# A minibinder against a Mycobacteriales primase/polymerase domain protein

The starting design was a helical minibinder of 64 residues that lay with its second and third helices, and the loop between them, against a DNA primase/polymerase bifunctional N-terminal domain-containing protein from Mycobacteriales. All structures and outcomes here were computed, and none was checked by experiment.

Starting design: MSEPEIDLAELRRRIENGDIPPEDFKELRRQLLAVVARTRVGSPEDQEATRLYMALQRAQRALQ

Target: MNEHTAGRAAADEGGGSLLDHALGYARAELAVLPLAPRGKVPVTEHGKGDATTDPQVIERWWQRDPLRNIGIRPQPGVVVLDVDPRNGGSLEALGMLPETWTARTGGGGWHVWFRCAGAVRGRLADADGVDIKTHSGYVVAPPSVHSSGDRYRWLNRAPIAMLPEHLRERVRVPAAVRPAGRVSARSASSGAGLVRAVAEAQPGQRNSVLFWAASCAWREGGDAAVLDALTDAGVAVGLSLLEIERTLASAERRTL

Predicted structure:
């Protein structure tokens, strides 16, 4: 994604149909998918996996139902901080931000776009109500209509900025630092925090949290004890062993 | 509402003129988010408060 992408897409916000905007995103090399009218649920068989820049496919999607909302699947290396005040999120929790592509959501929150390479957390560390959307998900894009009836809208035309340094550790998966010489029951597992995250995962997020935790474990050296503990935590929260094995294998393949 | 009513037109003028003391940025940002929280999404007041919040951040960055 180049730095002109955001400015061109934002320039189209005020006019045109949802189809016109979806085509505009595609011309800016942003992959789009159709969502339920006034909703966030993908209407295609493979969800975000069907996201495309192909104008012929996009035209068919919106010709079939011109009221469908627009999802954008961020490219690899792009993250979107999804700030939701109804869940305690606040822009103030992000600190000082550079100028960057930003949308106001129809639900009263914000989408703040950044470039950020590498594995990232599912939620901003040390903050409530800020999810991190990546290529593994999607975001609703302007001028989509929220279930409340209010529209998503772009607040600027700025290029997508690099993630500011003060957010780096709160967004990126922590670097592996093994405590030297620590031998205690509580510190015997370098992945204790990862295991706890899986054990506390909310329904509907269990596979994503497991994928994230396993990716962290593989980046930290693939300690078999940690991976076994992640498996046990996954079983404890209701994942089948098959789901867990697939997720761990996927995390291994995605971790360099 | 117990929050003091902020004059958005006056604040815009102050930002445009660079008339914001550095010690005021944090409280003004908080006041603008309070306006955002109490107004309807997409209303003229919501849009202006959001715009001013972003402008205030830009002004603060310019000061270091």
């Amino acid at each position: 994604m180049n730095e002109h992408t955001a400015g061109r897409a934002a320039a189209d916000e005020g006019g045109g149909s949802l189809l016109d905007h979806a085509l505009g995103y595609a011309r800016a090399e942003l992959a789009v998918l159709p969502l339920a009218p006034r909703g966030k649920v993908p209407v295609t068989e493979h969800g975000k996996g069907d996201a495309t820049t192909d104008p012929q496919v996009i035209e068919r999607w919106w010709q079939r139902d011109p009221l469908r909302n627009i999802g954008i699947r961020p490219q690899p290396g792009v993250v979107v901080l999804d700030v939701d005040p109804r869940n305690g999120g606040s822009l103030e929790a992000l600190g000082m931000l550079p100028e960057t592509w930003t949308a106001r959501t129809g639900g009263g929150g914000w989408h703040v776009w950044f470039r950020c390479a590498g594995a990232v957390r599912g939620r901003l560390a040390d903050a409530d109500g800020v999810d991190i959307k990546t290529h593994s998900g999607y975001v609703v894009a302007p001028p989509s209509v929220h279930s409340s009836g209010d529209r998503y809208r772009w607040l600027n035309r700025a290029p997508i900025a690099m993630l500011p340094e003060h957010l780096r550790e709160r967004v990126r998966v922590p670097a592996a630092v093994r405590p030297a010489g620590r031998v205690s029951a509580r510190s015997a597992s370098s992945g204790a925090g990862l295991v706890r995250a899986v054990a506390e995962a909310q329904p509907g997020q269990r596979n994503s949290v497991l994928f994230w935790a396993a990716s962290c474990a593989w980046r930290e050296g693939g300690d078999a004890a940690v991976l076994d503990a992640l498996t046990d935590a996954g079983v404890a929260v209701g994942l089948s062993l098959l789901e867990i094995e697939r997720t761990l294998a996927s995390a291994e393949r995605r971790t360099l | 509402m117990s929050e003091p009513e902020i004059d958005l037109a006056e604040l815009r003028r102050r930002i445009e003129n660079g008339d914001i003391p550095p010690e005021d940025f944090k409280e003004l940002r908080r006041q603008l988010l309070a306006v955002v929280a109490r107004t309807r999404v997409g209303s003229p007041e919501d849009q202006e408060a959001t715009r001013l919040y972003m402008a205030l951040q830009r002004a603060q960055r310019a000061l270091q």

Every residue numbered 90 or above belongs to the target, and the others named here are the binder's. From helix 2, R29 made a salt bridge with target E92, L33 lay against E92 and W110, and V36 also met W110. In the loop, V41 rested on G106 and D150.

Along helix 3, D46 paired with target R104 and R153, Q47 touched R153, T50 touched L155, and Y53 sat against L91 and E92. Farther on, Q57, R58, Q60 and R61 lined the target loop running from M96 to E99.

1. Y53N replaced a helix 3 tyrosine that lay against the target's helical L91 and E92 and hydrogen-bonded to the latter. With this edit, contact with the target was predicted to weaken sharply, and the starting design was kept. The variant could not be placed reliably, probably because asparagine lacks both the reach and the broad face of the ring.

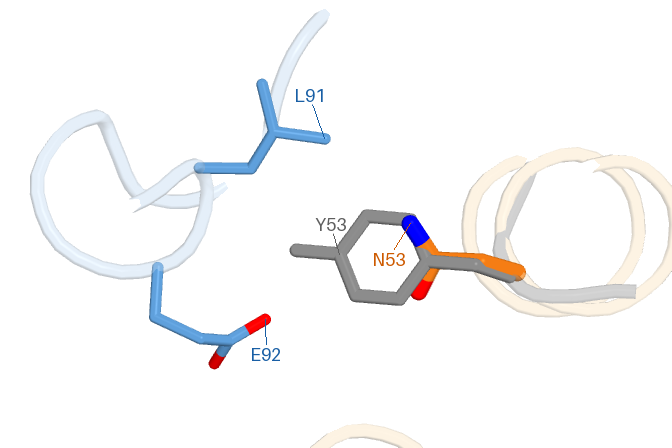
Y53N laid onto the earlier design's pose, with the old side chain gray, the new one orange, and target L91 and E92 blue. Each close-up shows one of several predicted models, with close polar atoms joined by dashes; the description keeps to bonds found in a majority of the models.

2. V41M lengthened the loop valine that rested on target G106 and D150. The modelled complex was far weaker, and no convincing binding mode emerged. Contact with a glycine means a close approach to the target's main chain, which may have left little room for a longer side chain.

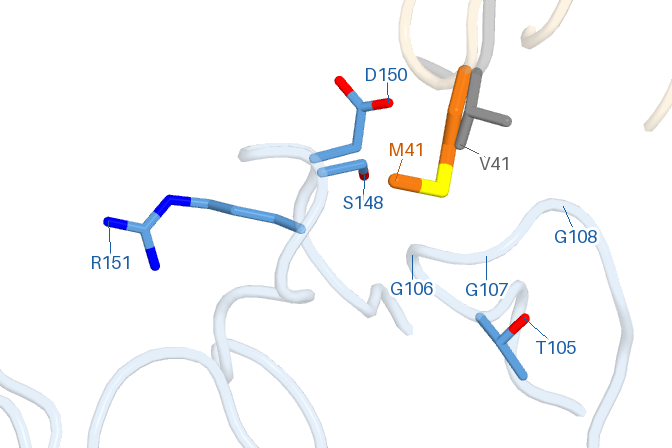
V41M laid onto the earlier design's pose, among target residues including T105, G106, D150 and R151.

3. V41F put an aromatic ring in place of the same valine, against G106 and D150. For predicted binding, this was very harmful, and the binder's position became uncertain. Methionine and phenylalanine are both hydrophobic, so valine's compact, branched shape seemed to matter more than greasiness alone.

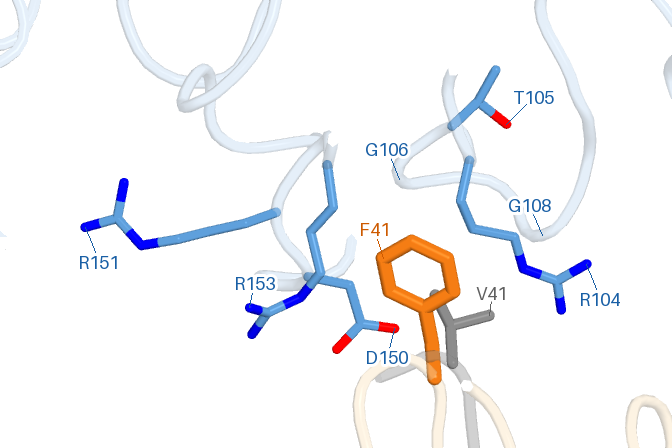
V41F among target residues including R104, G106, D150 and R153.

4. Y53F removed only the hydroxyl from the tyrosine that touched target L91 and hydrogen-bonded to E92. The computed interaction weakened greatly, leaving no dependable picture of the complex. Since the ring alone was not enough, the bond to E92 was probably important, with the ring holding the hydroxyl at a distance asparagine could not span.

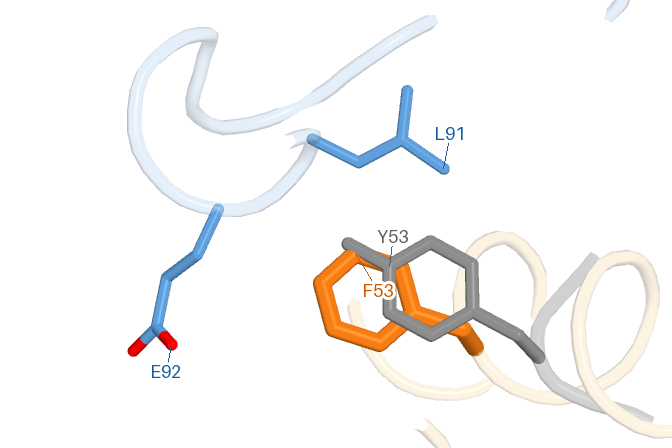
Y53F beside target L91 and E92.

5. R29M exchanged the helix 2 arginine that formed a salt bridge with target E92 for a long, neutral side chain. The complex was predicted to be much weaker, with no well-defined arrangement. Methionine can mimic arginine's hydrocarbon stem but cannot pair with a carboxylate, which pointed to the charge as the useful feature.

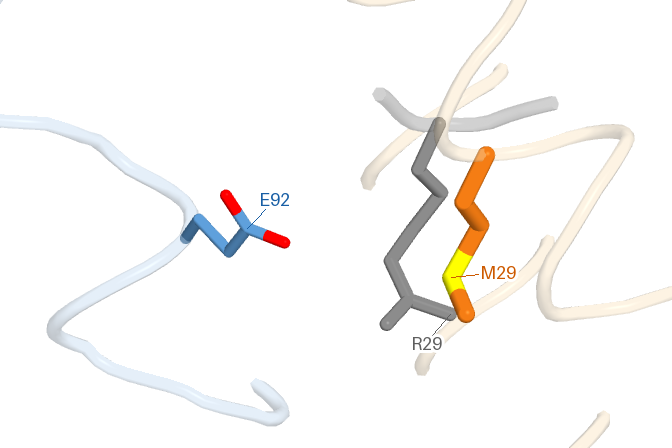
R29M beside target E92.

6. Q57I altered the helix 3 glutamine that leaned on target M96 and hydrogen-bonded to the backbone of L97. The edit did severe harm to modelled binding, and no new contacts could be trusted. A loop's exposed backbone needs polar partners, and isoleucine presumably left that need unmet.

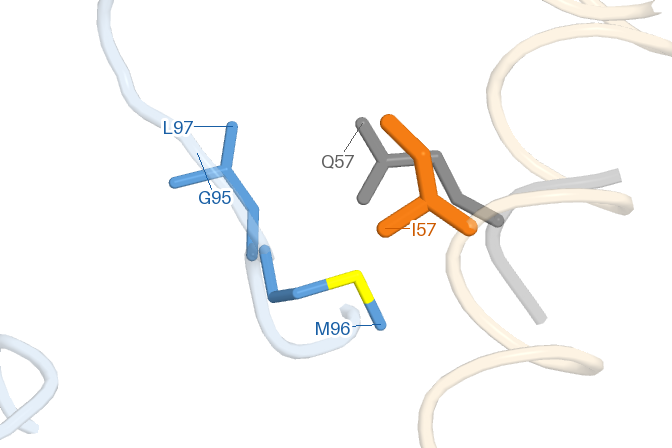
Q57I next to target G95, M96 and L97.

7. Q47N took one methylene out of the helix 3 glutamine that touched R153 on a target strand. Contact was predicted to weaken, though less drastically than in the preceding variants. The binder again had no secure placement. Because the amide was retained, loss of reach toward the arginine was the simplest explanation.

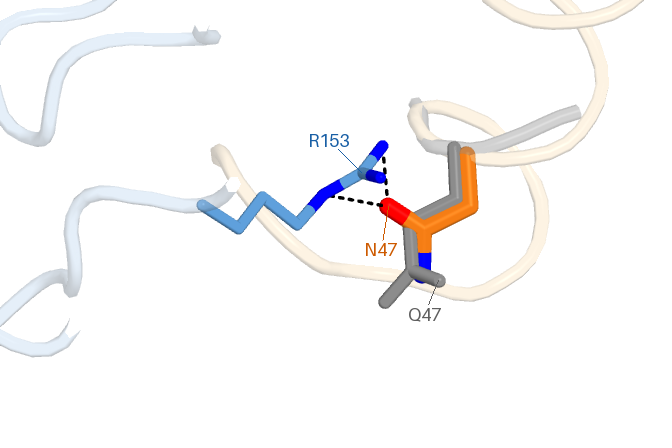
Q47N beside target R153.

8. L33N swapped the helix 2 leucine lying against target E92 and W110 for a polar residue of similar shape. The computed complex was weaker, and its geometry was unresolved. An amide is costly to strip of water and was likely a poorer neighbour for the indole at this spot. The starting design remained the best design so far.

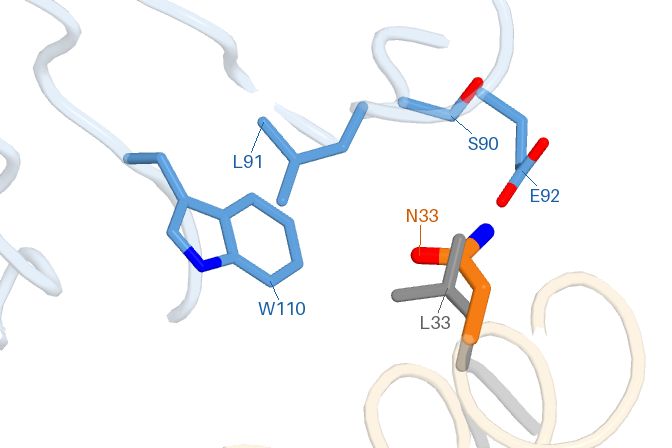
L33N with target S90, L91, E92 and W110.

9. V36M lengthened the helix 2 valine that touched W110 on a target strand. For predicted binding, the edit was beneficial, and it was carried forward. M36 still lay against W110, so no new partner explained the gain. The flexible chain may have fitted the indole more comfortably, or methionine may simply have suited the helix better.

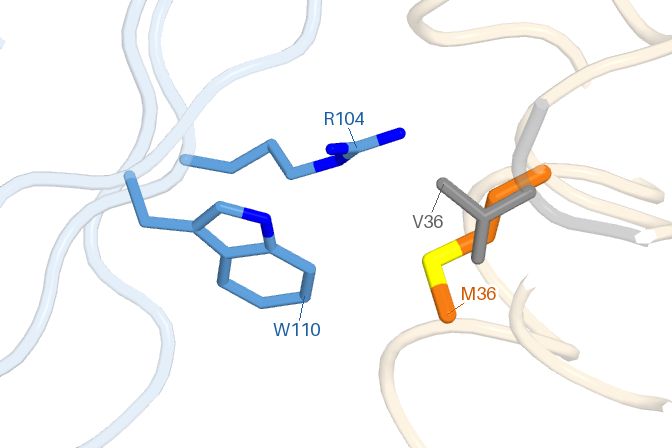
V36M beside target R104 and W110.

10. T50N changed a helix 3 threonine that, in the design carrying M36, touched target W110 and L155. Contact with the target was predicted to strengthen, making this the best design so far. N50 hydrogen-bonded to W110 while staying against L155. Elsewhere, L33 regained contact with W110, and Q57 returned to M96 and added a bond to the backbone of G95, although D46 lost its salt bridge with R153. The amide oxygen plausibly gave the indole NH a partner, with the wider adjustments perhaps contributing.

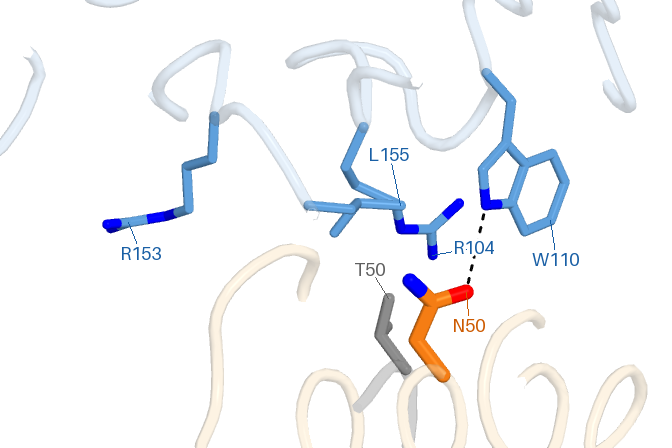
T50N with target R104, W110, R153 and L155.

11. Q57R replaced the glutamine that now bonded to the backbone of target G95 and L97 and rested on M96. The predicted complex was far weaker than the best design so far and had no reliable orientation. Arginine is longer and can only donate hydrogen bonds. Taken with Q57I, this suggested that the loop suited an amide of glutamine's length, able to both donate and accept.

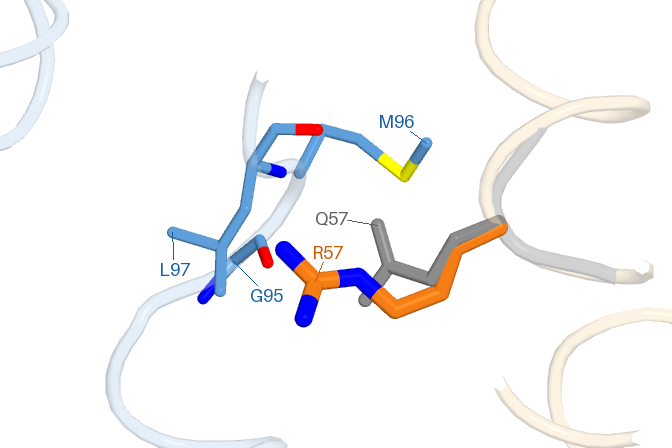
Q57R laid onto the earlier design's pose, next to target G95, M96 and L97.

12. D46N neutralized the helix 3 aspartate paired with target R104, while keeping nearly the same shape. This was highly damaging to computed binding, and the binder could not be positioned with confidence. With so little steric change, the likely cause was the loss of negative charge beside the arginines of the target's strands.

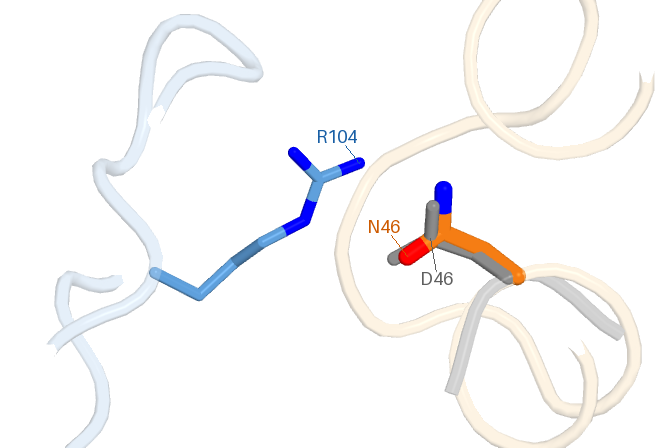
D46N laid onto the earlier design's pose, beside target R104.

13. Q60I substituted the glutamine near the end of helix 3 that lay against target M96. The modelled interaction fell off steeply, with no trustworthy structure to inspect. The old contact did not explain this, since isoleucine is ordinarily a reasonable partner for methionine. Its branching may have fitted poorly at this edge of the interface.

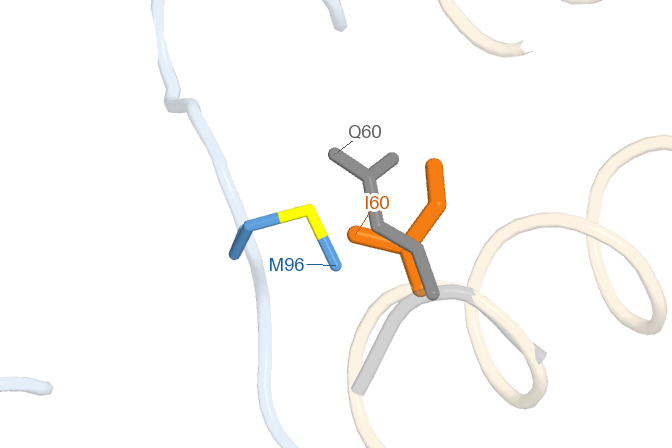
Q60I laid onto the earlier design's pose, beside target M96.

14. R29Y put a tyrosine where arginine had paired with target E92. The complex was expected to be much weaker, and no clear binding mode was found. Tyrosine can hydrogen-bond to a carboxylate, but like methionine it is uncharged, which again implicated the salt bridge.

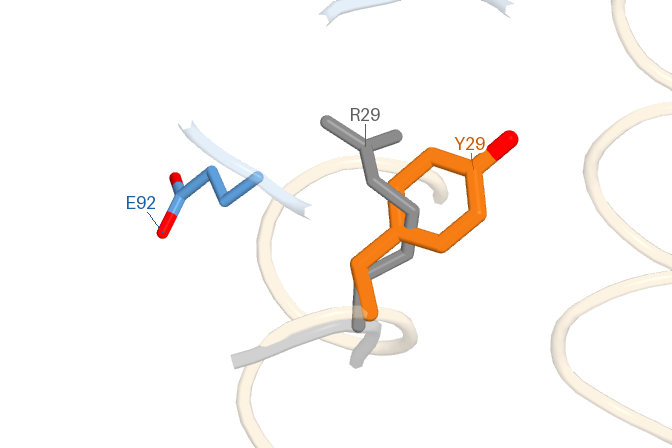
R29Y beside target E92.

15. M36F introduced a ring in place of the methionine resting on target W110. Predicted binding suffered badly, and the variant's placement was uncertain. A nearby tryptophan does not guarantee aromatic stacking, and the wide, rigid ring probably could not fit where methionine could bend.

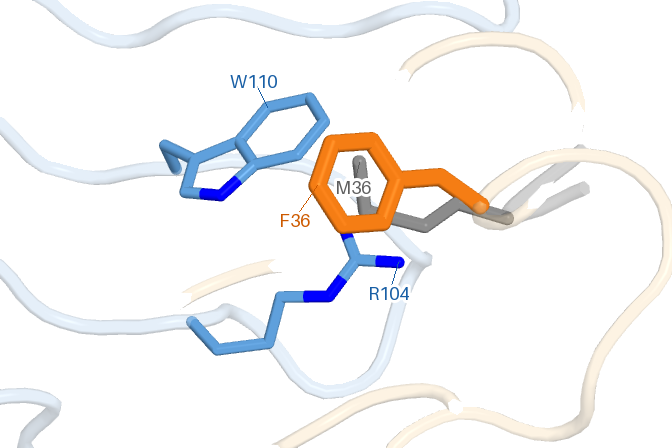
M36F beside target R104 and W110.

16. M36T replaced the same methionine, against W110, with a small, branched, polar residue. Contact was predicted to strengthen greatly, and this became the best design so far, with N50 retained. T36 kept the W110 contact, and its backbone hydrogen-bonded to target R104. Binder R40 came against D150 and M54 against L155, while L33 drew away from E92. A shorter side chain may have let the helix approach more closely. Size could not be the whole story, however, because methionine had outperformed the similarly small valine, and the contacts showed no specific role for the hydroxyl.

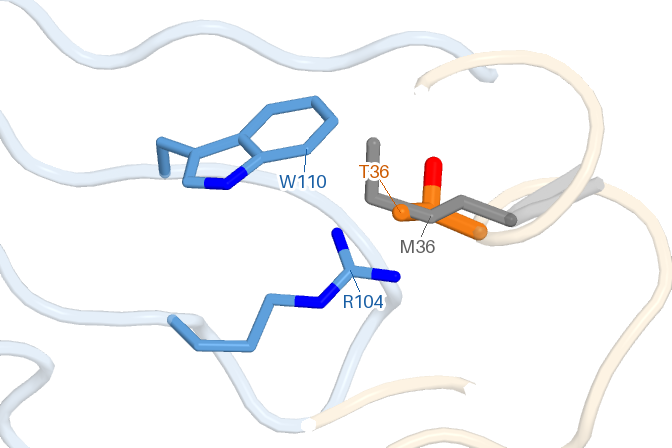
M36T beside target R104 and W110.

17. R29E reversed the charge of the arginine that bridged to target E92. The computed complex was far weaker and lacked a credible arrangement. Repulsion between carboxylates may have contributed, but the feature shared by all the replacements at this position was the missing positive charge.

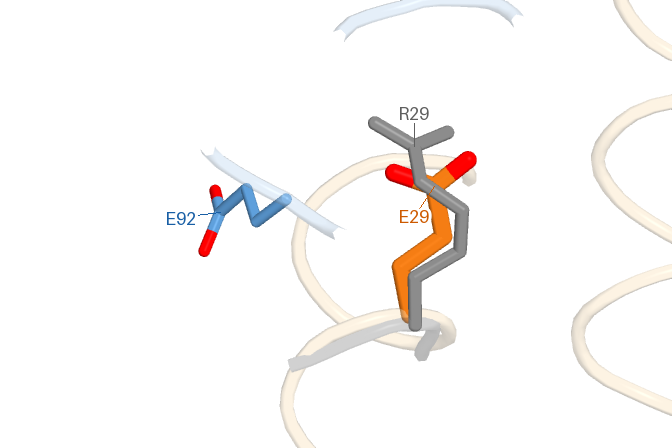
R29E beside target E92.

18. M54F changed the helix 3 methionine that had come to rest on target L155. The edit benefited predicted binding and was kept. F54 lay against L91 instead, a leucine also touched by the neighbouring Y53. The ring probably made a firmer hydrophobic patch there than the flexible methionine had made at L155.

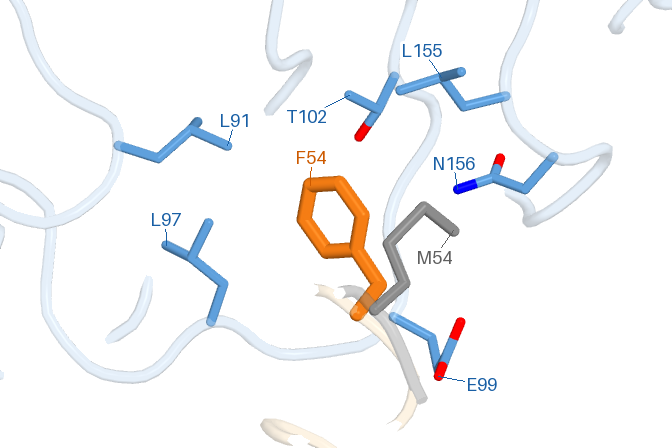
M54F among target residues including L91, L97, T102 and L155.

The best design overall carried V36T (reached by way of methionine), T50N and M54F. It was predicted to bind far better than the starting design, with a confidently modelled interface.

Final design: MSEPEIDLAELRRRIENGDIPPEDFKELRRQLLAVTARTRVGSPEDQEANRLYFALQRAQRALQ

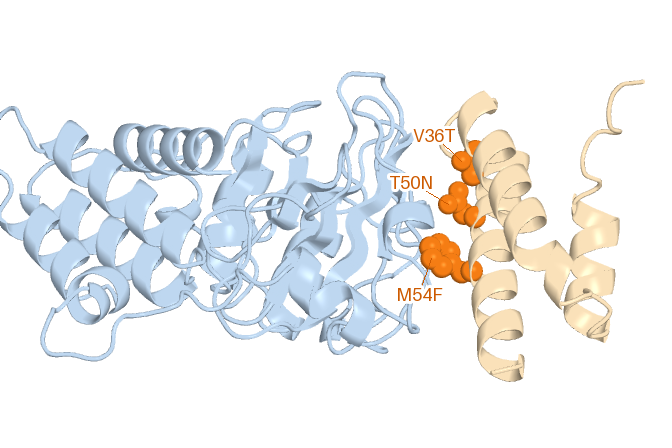
The whole final complex, with the target pale blue, the binder pale orange, and the side chains changed by V36T, T50N and M54F as orange spheres.

For this target, the predictions favored a hydrophobic centre with well-placed polar groups. Binder L33 lay against L91, E92 and W110, and an aromatic F54 added contact with L91. Beside W110, the preferred residues were a small threonine at 36, with its backbone bonded to R104, and an asparagine at 50 that bonded to the tryptophan itself. Position 53 called for tyrosine, hydroxyl included, and position 41 for a compact valine against G106.

Around that centre, the predictions favored complementary charges, above all R29 opposite target E92 and D46 opposite R104. The final model also paired R40 with D150, and R58 and R61 with E99, though those positions were never edited. Glutamine was preferred at 57, where it bonded to the backbone of G95 and L97, and over the alternatives tried at 47 and 60. The changes to avoid, on this computed evidence, were removing the charge at 29 or 46, enlarging 41, putting a phenyl ring at 36, making 33 polar, and giving up the hydrogen bonds of 53 or 57.